This report follows a nanobody (a single-domain antibody) as residues are replaced at its interface with an adenylate kinase from a Candidatus Magasanikbacteria bacterium. Adenylate kinases balance the cell's ATP, ADP and AMP. Every structure and every outcome here is a computed prediction; none comes from a binding measurement.

Target sequence: MKDIVILLGVPGSGKGTQAQNLINKFGYCHISTGNLLRELEKKQHLTELEKAELEKMHNGMLVSDEFIYTLVFDAILACVNQKGKVILDGAIRTLEQAKRYHDFFVTNNIVEHISAVELHIPDTVIEERLRIRIESGEGRDDDKDPEAIKHRILLQGNTALAPIVDFYKQKGLLQSVDGTQSIGSVFTLLCDAIR

Starting nanobody sequence: QVKLQQSGGGLVQPGGSLRLSCAASESISRFYAMGWYRQAPGNQRELVATIFIDGIIVYADSVKGRFTISRDNAKNTVYLQMNNLEPGDTAVYYCNLYALGYWDRDLDYWGQGTQVTVSS

Residues are numbered sequentially along each chain, not by an antibody scheme. In the starting model, the nanobody sits on a surface built from several target helices and the loops between them. Its CDR3 does most of the work. Tyr102 lies on the target's Leu37, Met57, Val63 and Ile68, and Trp103 covers Gly34, Arg38, Glu41 and Met57. Asp106 forms a salt bridge with Arg93 and a hydrogen bond to Gln156, and Asp108 hydrogen-bonds to His151. In CDR1, Arg30 pairs with Asp65 and Tyr32 rests on Thr94. CDR2 and the neighbouring framework add a greasy patch, with Leu47, Thr50, Phe52 and Val58 against Leu154 and Ile56 against Pro163.

Each candidate below changes the parent, meaning the best design so far, and takes its place only if predicted to bind better.

Candidate 1: Tyr32→Leu / Asp104→Thr / Asp108→Pro

Carrying Tyr32→Leu / Asp104→Thr / Asp108→Pro, the complex with the target is predicted to be far less stable than the parent, which is kept. In the parent, Tyr32 rests on the target's Thr94, the backbone of Asp104 hydrogen-bonds to Arg140, and Asp108 hydrogen-bonds to His151. The model of the candidate is too uncertain to show what replaces these contacts. Proline and leucine cannot offer the side-chain hydrogen bonds of the residues they replace, a plausible part of the loss, but the three effects cannot be separated.

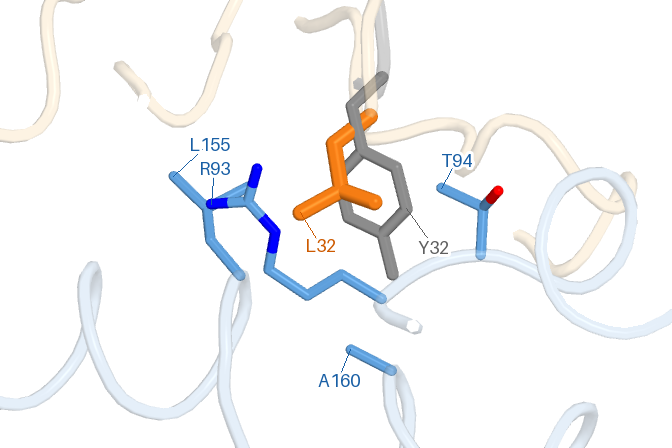
Close-up of Tyr32→Leu, with the old side chain in gray, the new one in orange, and the target's Arg93, Thr94, Leu155 and Ala160 in blue. In every panel, a dashed line is a polar contact in that particular model; a bond that most other predictions lack is treated as absent in the text.

Candidate 2: Tyr32→Phe

The Tyr32→Phe change is predicted to hurt binding badly, and the parent stays. This replacement removes only a hydroxyl group and keeps the aromatic ring that lies on the target's Thr94. No reliable placement emerges for Phe32, and the parent's contacts show no hydrogen bond from Tyr32 that would be lost. The contacts therefore leave the size of the drop unexplained.

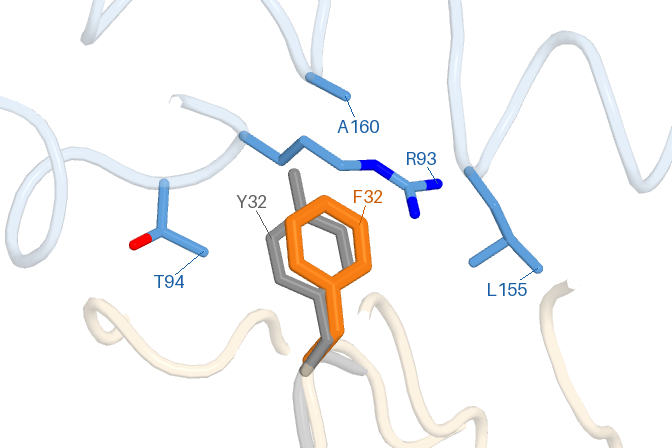
Tyr32→Phe laid onto the earlier design's pose, near the target's Arg93, Thr94, Leu155 and Ala160.

Candidate 3: Trp103→Ile

After Trp103→Ile, the binder is predicted to show about the same affinity as the parent, which remains in place. Trp103 spans the target's Gly34, Arg38, Glu41 and Met57; the smaller Ile103 touches Leu37, Arg38 and Met57. Nearby, Tyr102 loses its packing on Met57 and Val63, while the backbone of Gly101 gains a hydrogen bond to Arg93. A likely reading is that this spot mainly needs a nonpolar side chain, which both residues provide.

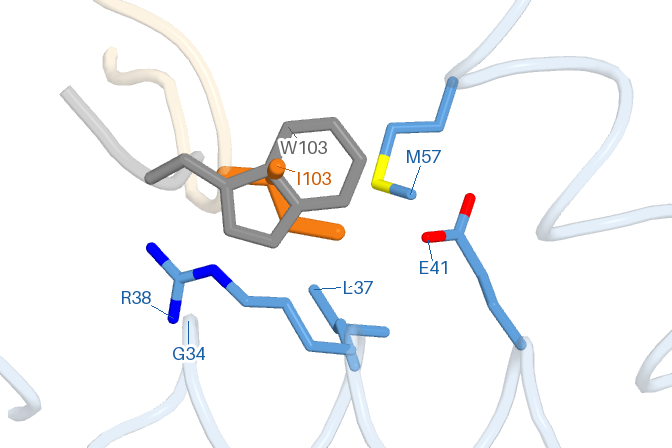
Close-up of Trp103→Ile beside the target's Gly34, Leu37, Arg38, Glu41 and Met57.

Candidate 4: Tyr102→Ser

Here Tyr102→Ser is predicted to raise binding, and the candidate becomes the new parent. Tyr102 packs on the target's Leu37, Met57, Val63 and Ile68 and hydrogen-bonds to the backbone of Val63. Ser102 keeps only a contact with Val63, while the neighbouring Trp103 gains one with Leu37. Fewer contacts accompany a better prediction, so the contact list alone does not explain it; perhaps a bulky ring is a poor fit here.

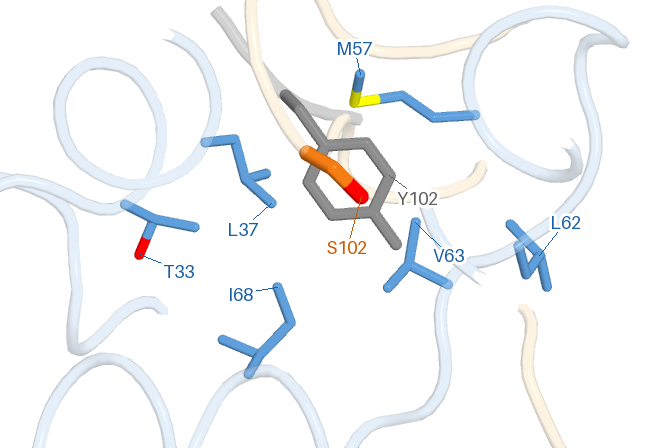
Close-up of Tyr102→Ser among the target's Thr33, Leu37, Met57, Leu62, Val63 and Ile68.

Candidate 5: Arg30→Ser / Asp54→Ser / Trp103→Ile

For Arg30→Ser / Asp54→Ser / Trp103→Ile, the predicted call is that the set enhances binding, and all three replacements carry forward. Arg30 gives up its salt bridge with the target's Asp65 and its contacts with Leu62 and Val63, and Ser30 makes no lasting contact. Ser54 settles on Pro163, which Asp54 only grazed. Ile103 keeps Leu37, Arg38 and Met57 but loses Trp103's contact with His58 and its backbone hydrogen bond to Arg38. Elsewhere, Phe52 reaches Ala160 and Asp104 forms a salt bridge with Arg38. That new pairing of opposite charges may contribute, but no single replacement can be credited.

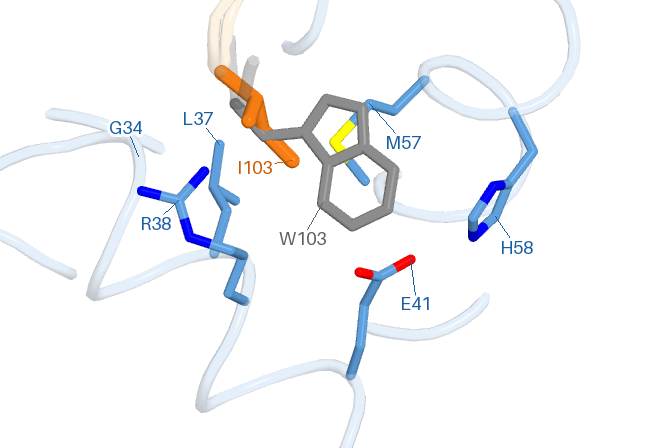
Close-up of Trp103→Ile beside the target's Gly34, Leu37, Arg38, Glu41, Met57 and His58.

Candidate 6: Ser102→Tyr

Carrying Ser102→Tyr, the complex with the target is predicted to be less stable than the parent, which is retained. This restores the starting residue at position 102. Ser102 makes only light contact with the target, whereas Tyr102 packs on Thr33, Leu37, Ile68 and Arg93. In exchange, Ala99 leaves Leu62 and Asp106 loses its salt bridge with Arg93. The larger ring probably gains its own contacts at the expense of its neighbours'.

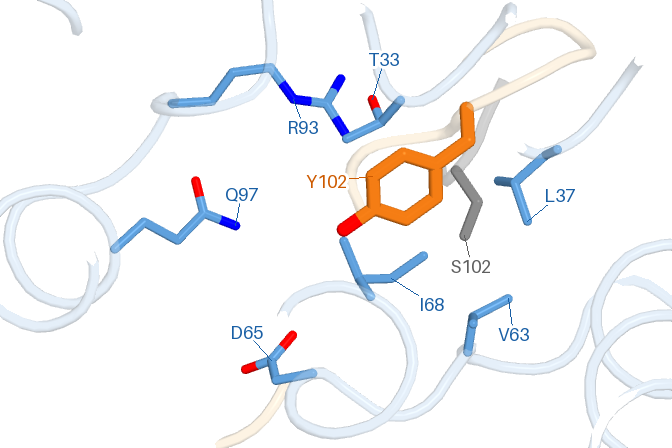
Close-up of Ser102→Tyr near the target's Thr33, Leu37, Val63, Asp65, Ile68, Arg93 and Gln97.

Candidate 7: Asp106→Glu

The Asp106→Glu change is predicted to hurt binding severely, so the parent is unchanged. Asp106 holds the target's Arg93 in a salt bridge and hydrogen-bonds to Gln156. Glu106 keeps the bond to Gln156 and packs against it, but the salt bridge is gone, even though the charge is the same. The extra length of glutamate presumably suits this position poorly.

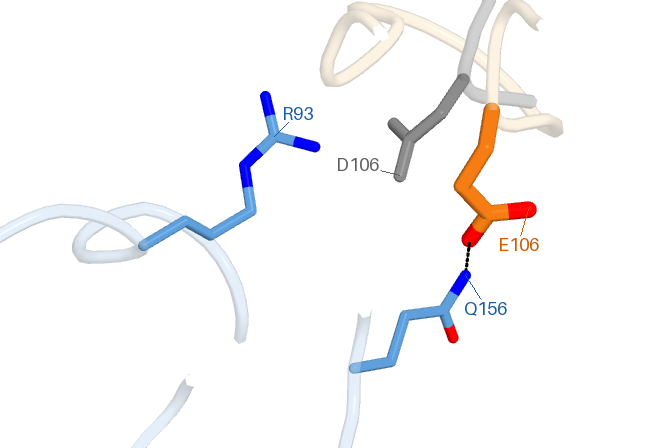
Close-up of Asp106→Glu with the target's Arg93 and Gln156.

Candidate 8: Ser54→Leu

After Ser54→Leu, the binder is predicted to show a large loss in affinity relative to the parent, which stays. Ser54 packs on the target's Pro163, a nonpolar neighbour that might seem to welcome leucine. The model gives no dependable position for Leu54, so the contacts cannot say why the prediction falls so far.

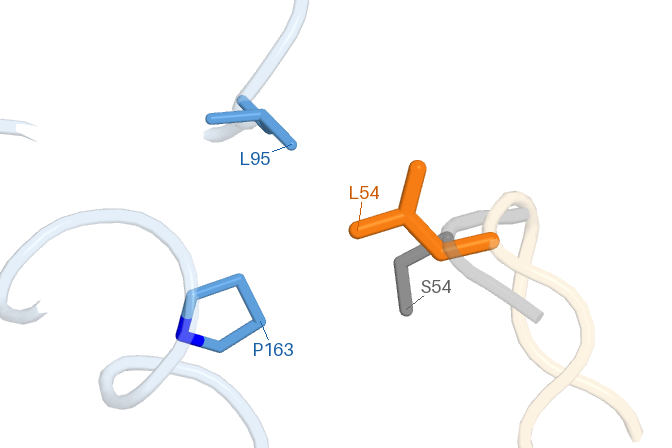
Close-up of Ser54→Leu near the target's Leu95 and Pro163.

Candidate 9: Ser54→Asp / Ser102→Tyr / Ile103→Trp

Here Ser54→Asp / Ser102→Tyr / Ile103→Trp is predicted to lower binding strongly, and the parent is kept. The set restores the starting residues at all three positions, leaving Ser30 as the only difference from the starting design. The parent's packing of Ser54 on the target's Pro163, and of Ile103 on Leu37, Arg38 and Met57, has no trustworthy counterpart in the new model. The result suggests that these three positions matter together, without dividing the effect among them.

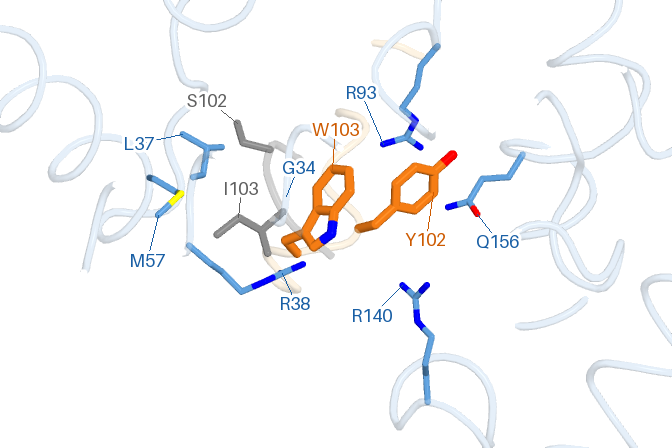
Ile103→Trp and Ser102→Tyr laid onto the earlier design's pose, with the target's Gly34, Leu37, Arg38, Met57, Arg93, Arg140 and Gln156.

Candidate 10: Tyr32→Phe

For Tyr32→Phe, now tried in a changed parent, the predicted call is that it enhances binding, and it carries forward. In this parent Tyr32 already packs on the target's Ala160 as well as Thr94, and Phe32 keeps both contacts. Phe52 also gains one with Thr159. A ring without a hydroxyl may suit the nonpolar Ala160, a contact absent from the starting design, where the same replacement was predicted to do badly.

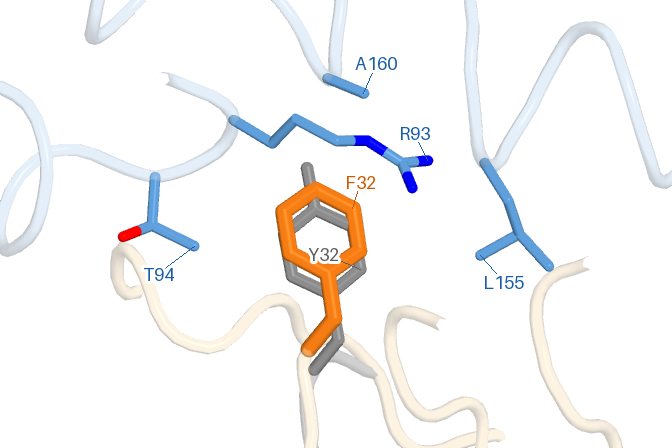
Close-up of Tyr32→Phe with the target's Arg93, Thr94, Leu155 and Ala160.

Candidate 11: Val58→Thr / Ser102→Lys / Ile103→Pro

Carrying Val58→Thr / Ser102→Lys / Ile103→Pro, the complex with the target is predicted to be far less stable than the parent, which remains. The whole binding pose shifts. Val58 loses the target's Leu154, Ser102 its backbone hydrogen bond with Gly34, and Ile103 its packing on Leu37, Arg38 and Met57; none of the new residues finds a lasting contact. Asp104 also loses its salt bridge with Arg38. Polar or charged side chains replacing nonpolar or small ones may contribute, but the shares are unknown.

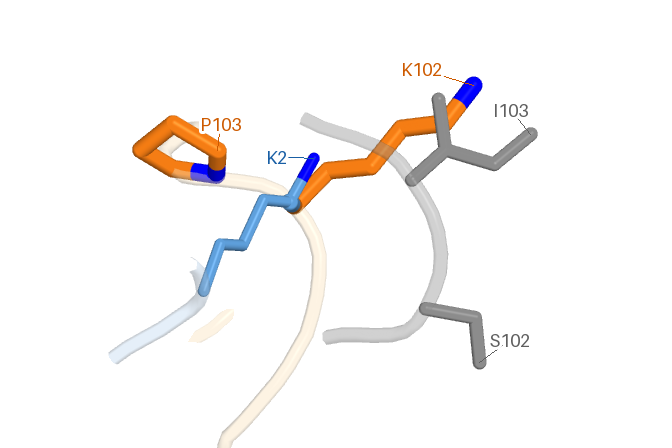
Ile103→Pro and Ser102→Lys, with the old binder laid onto the new pose and the target's Lys2 drawn.

Candidate 12: Leu100→Glu

The Leu100→Glu change is predicted to hurt binding badly, and the parent stays. Leu100 packs on the target's Arg93; Glu100 does too, and adds a salt bridge. Yet Asp106 gives up its own salt bridge with Arg93 and pairs with Arg140 instead, while Leu107 gains Leu62. The new charge pair apparently does not make up for the disturbed one.

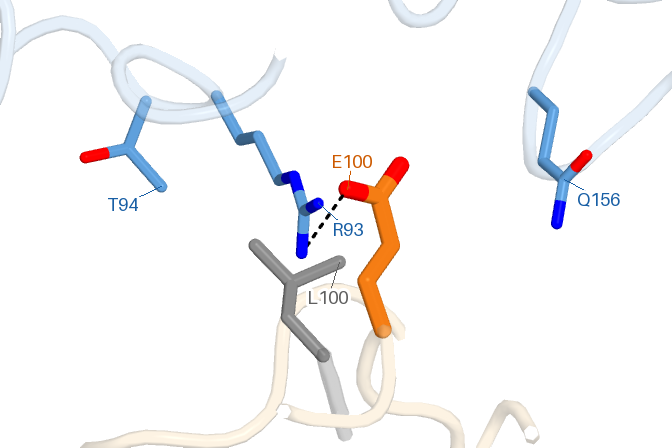
Close-up of Leu100→Glu with the target's Arg93, Thr94 and Gln156.

Candidate 13: Asp104→Trp

After Asp104→Trp, the binder is predicted to show a loss in affinity relative to the parent, which is kept. Asp104 forms a salt bridge with the target's Arg38, and Trp104 finds no lasting contact. An uncharged ring cannot replace that pairing, which likely accounts for at least part of the loss.

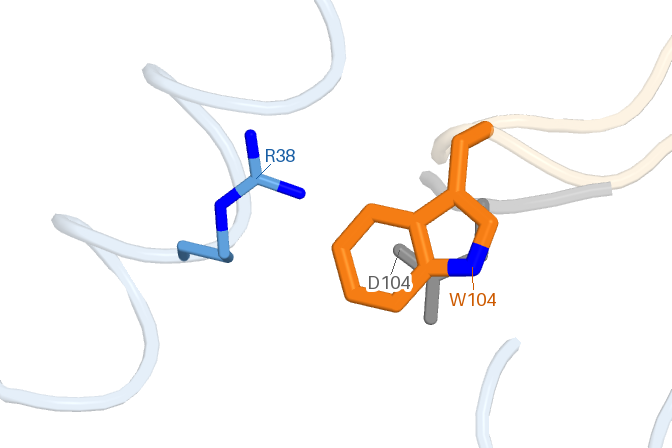
Close-up of Asp104→Trp beside the target's Arg38.

Candidate 14: Leu100→Phe / Ser102→Asp / Arg105→Leu

Here Leu100→Phe / Ser102→Asp / Arg105→Leu is predicted to lower binding, and the parent is unchanged. Phe100 reaches the target's Gln156 as well as Arg93, and Asp102 packs on Leu37, Met57 and Val63 and hydrogen-bonds to the backbone of Val63. Against that, Leu105 loses the salt bridge Arg105 makes with Asp142, Asp106 loses Arg93, and Phe52 loses Thr159. Two broken charge pairs plausibly outweigh the added contacts, though the set does not show which replacement costs most.

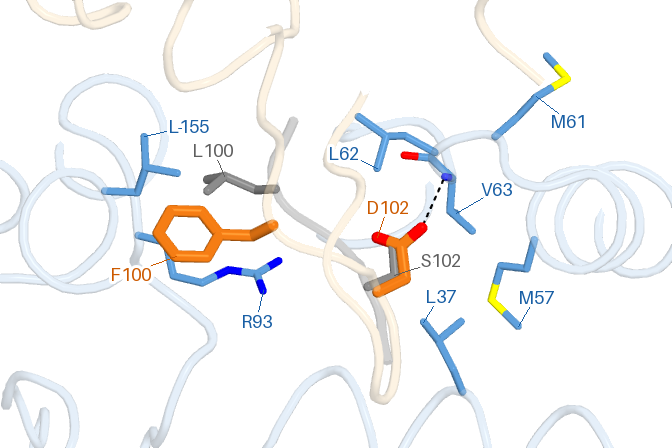
Close-up of Ser102→Asp and Leu100→Phe near the target's Leu37, Met57, Met61, Leu62, Val63, Arg93 and Leu155.

Candidate 15: Ile103→Leu

For Ile103→Leu, the predicted call is that it does about nothing to binding, and the parent stays. Ile103 packs on the target's Leu37, Arg38 and Met57; Leu103 keeps Leu37 and Met57 and exchanges Arg38 for Gly34. The two side chains are similar in size and equally nonpolar, which fits the near-tie.

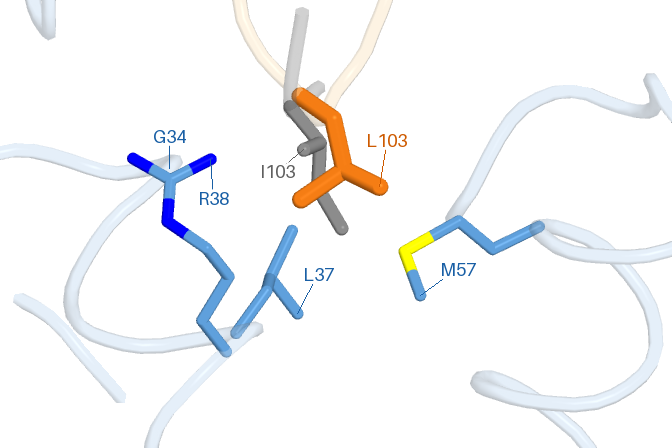
Close-up of Ile103→Leu with the target's Gly34, Leu37, Arg38 and Met57.

Candidate 16: Leu100→Tyr

Carrying Leu100→Tyr, the complex with the target is predicted to be less stable than the parent, which is kept. Tyr100 still packs on the target's Arg93 and adds Gln156, while Ser102 gains Met57 and Leu107 gains Leu62. However, Asp106 again loses its salt bridge with Arg93, and Phe52 leaves Thr159. As with glutamate here, new contacts at position 100 seem not to repay that lost pairing.

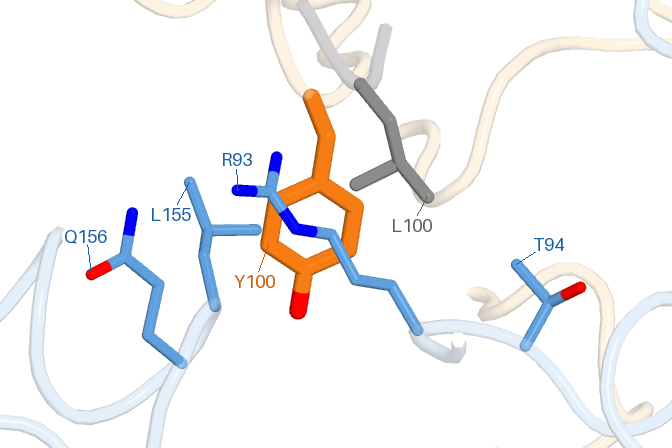
Close-up of Leu100→Tyr with the target's Arg93, Thr94, Leu155 and Gln156.

The overall best

The best design is the parent set by candidate 10, predicted to bind far better than the starting nanobody. It carries Arg30→Ser, Tyr32→Phe, Asp54→Ser, Tyr102→Ser and Trp103→Ile.

Final nanobody sequence: QVKLQQSGGGLVQPGGSLRLSCAASESISSFFAMGWYRQAPGNQRELVATIFISGIIVYADSVKGRFTISRDNAKNTVYLQMNNLEPGDTAVYYCNLYALGSIDRDLDYWGQGTQVTVSS

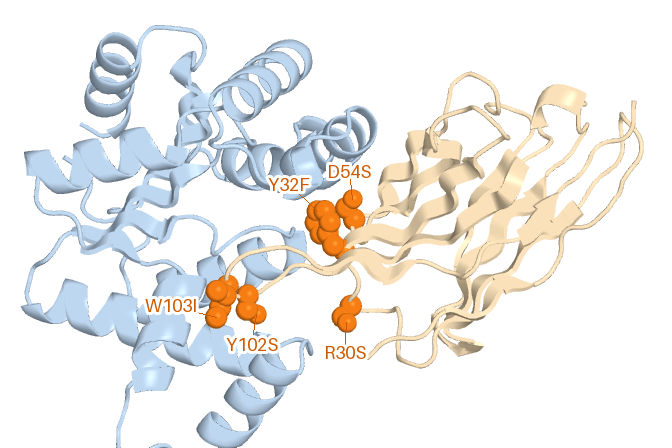
The whole final complex, with the target in pale blue, the binder in pale orange, and the side chains that differ from the start as orange spheres.

What this target wants from a binder

The predictions favor a CDR3 that keeps its charge pairs intact. Asp106, facing the target's Arg93 and Gln156, is the clearest case: even glutamate is predicted to be much worse, and several weaker candidates altered elsewhere also lose the Arg93 pairing. Position 104 favors an acid for Arg38. Arg105 pairs with Asp142, but its replacement was tested only in a set.

Position 100 favors leucine over glutamate or tyrosine, and phenylalanine did poorly in company. Position 103 wants a nonpolar side chain against Leu37 and Met57; isoleucine and leucine are nearly equal, and tryptophan matched isoleucine in the starting design. Position 102 favors small serine over tyrosine, in both directions tested.

At position 32, phenylalanine suits the surface of Thr94 and Ala160, but only in the later background, so a replacement that fails once may merit another look after its surroundings change. Serine at 54 is favored over leucine beside Pro163. The benefit of losing Arg30 remains uncertain, because it changed alongside others.

Phe52, Leu47, Thr50 and Ile56 line the patch around Leu154 and Pro163 but were never varied, and Val58 and Asp108 changed only within sets that did badly. Keeping them is the cautious choice. Above all, the predictions warn against counting contacts: bulkier side chains often touched more of the target while disturbing a pairing that mattered more.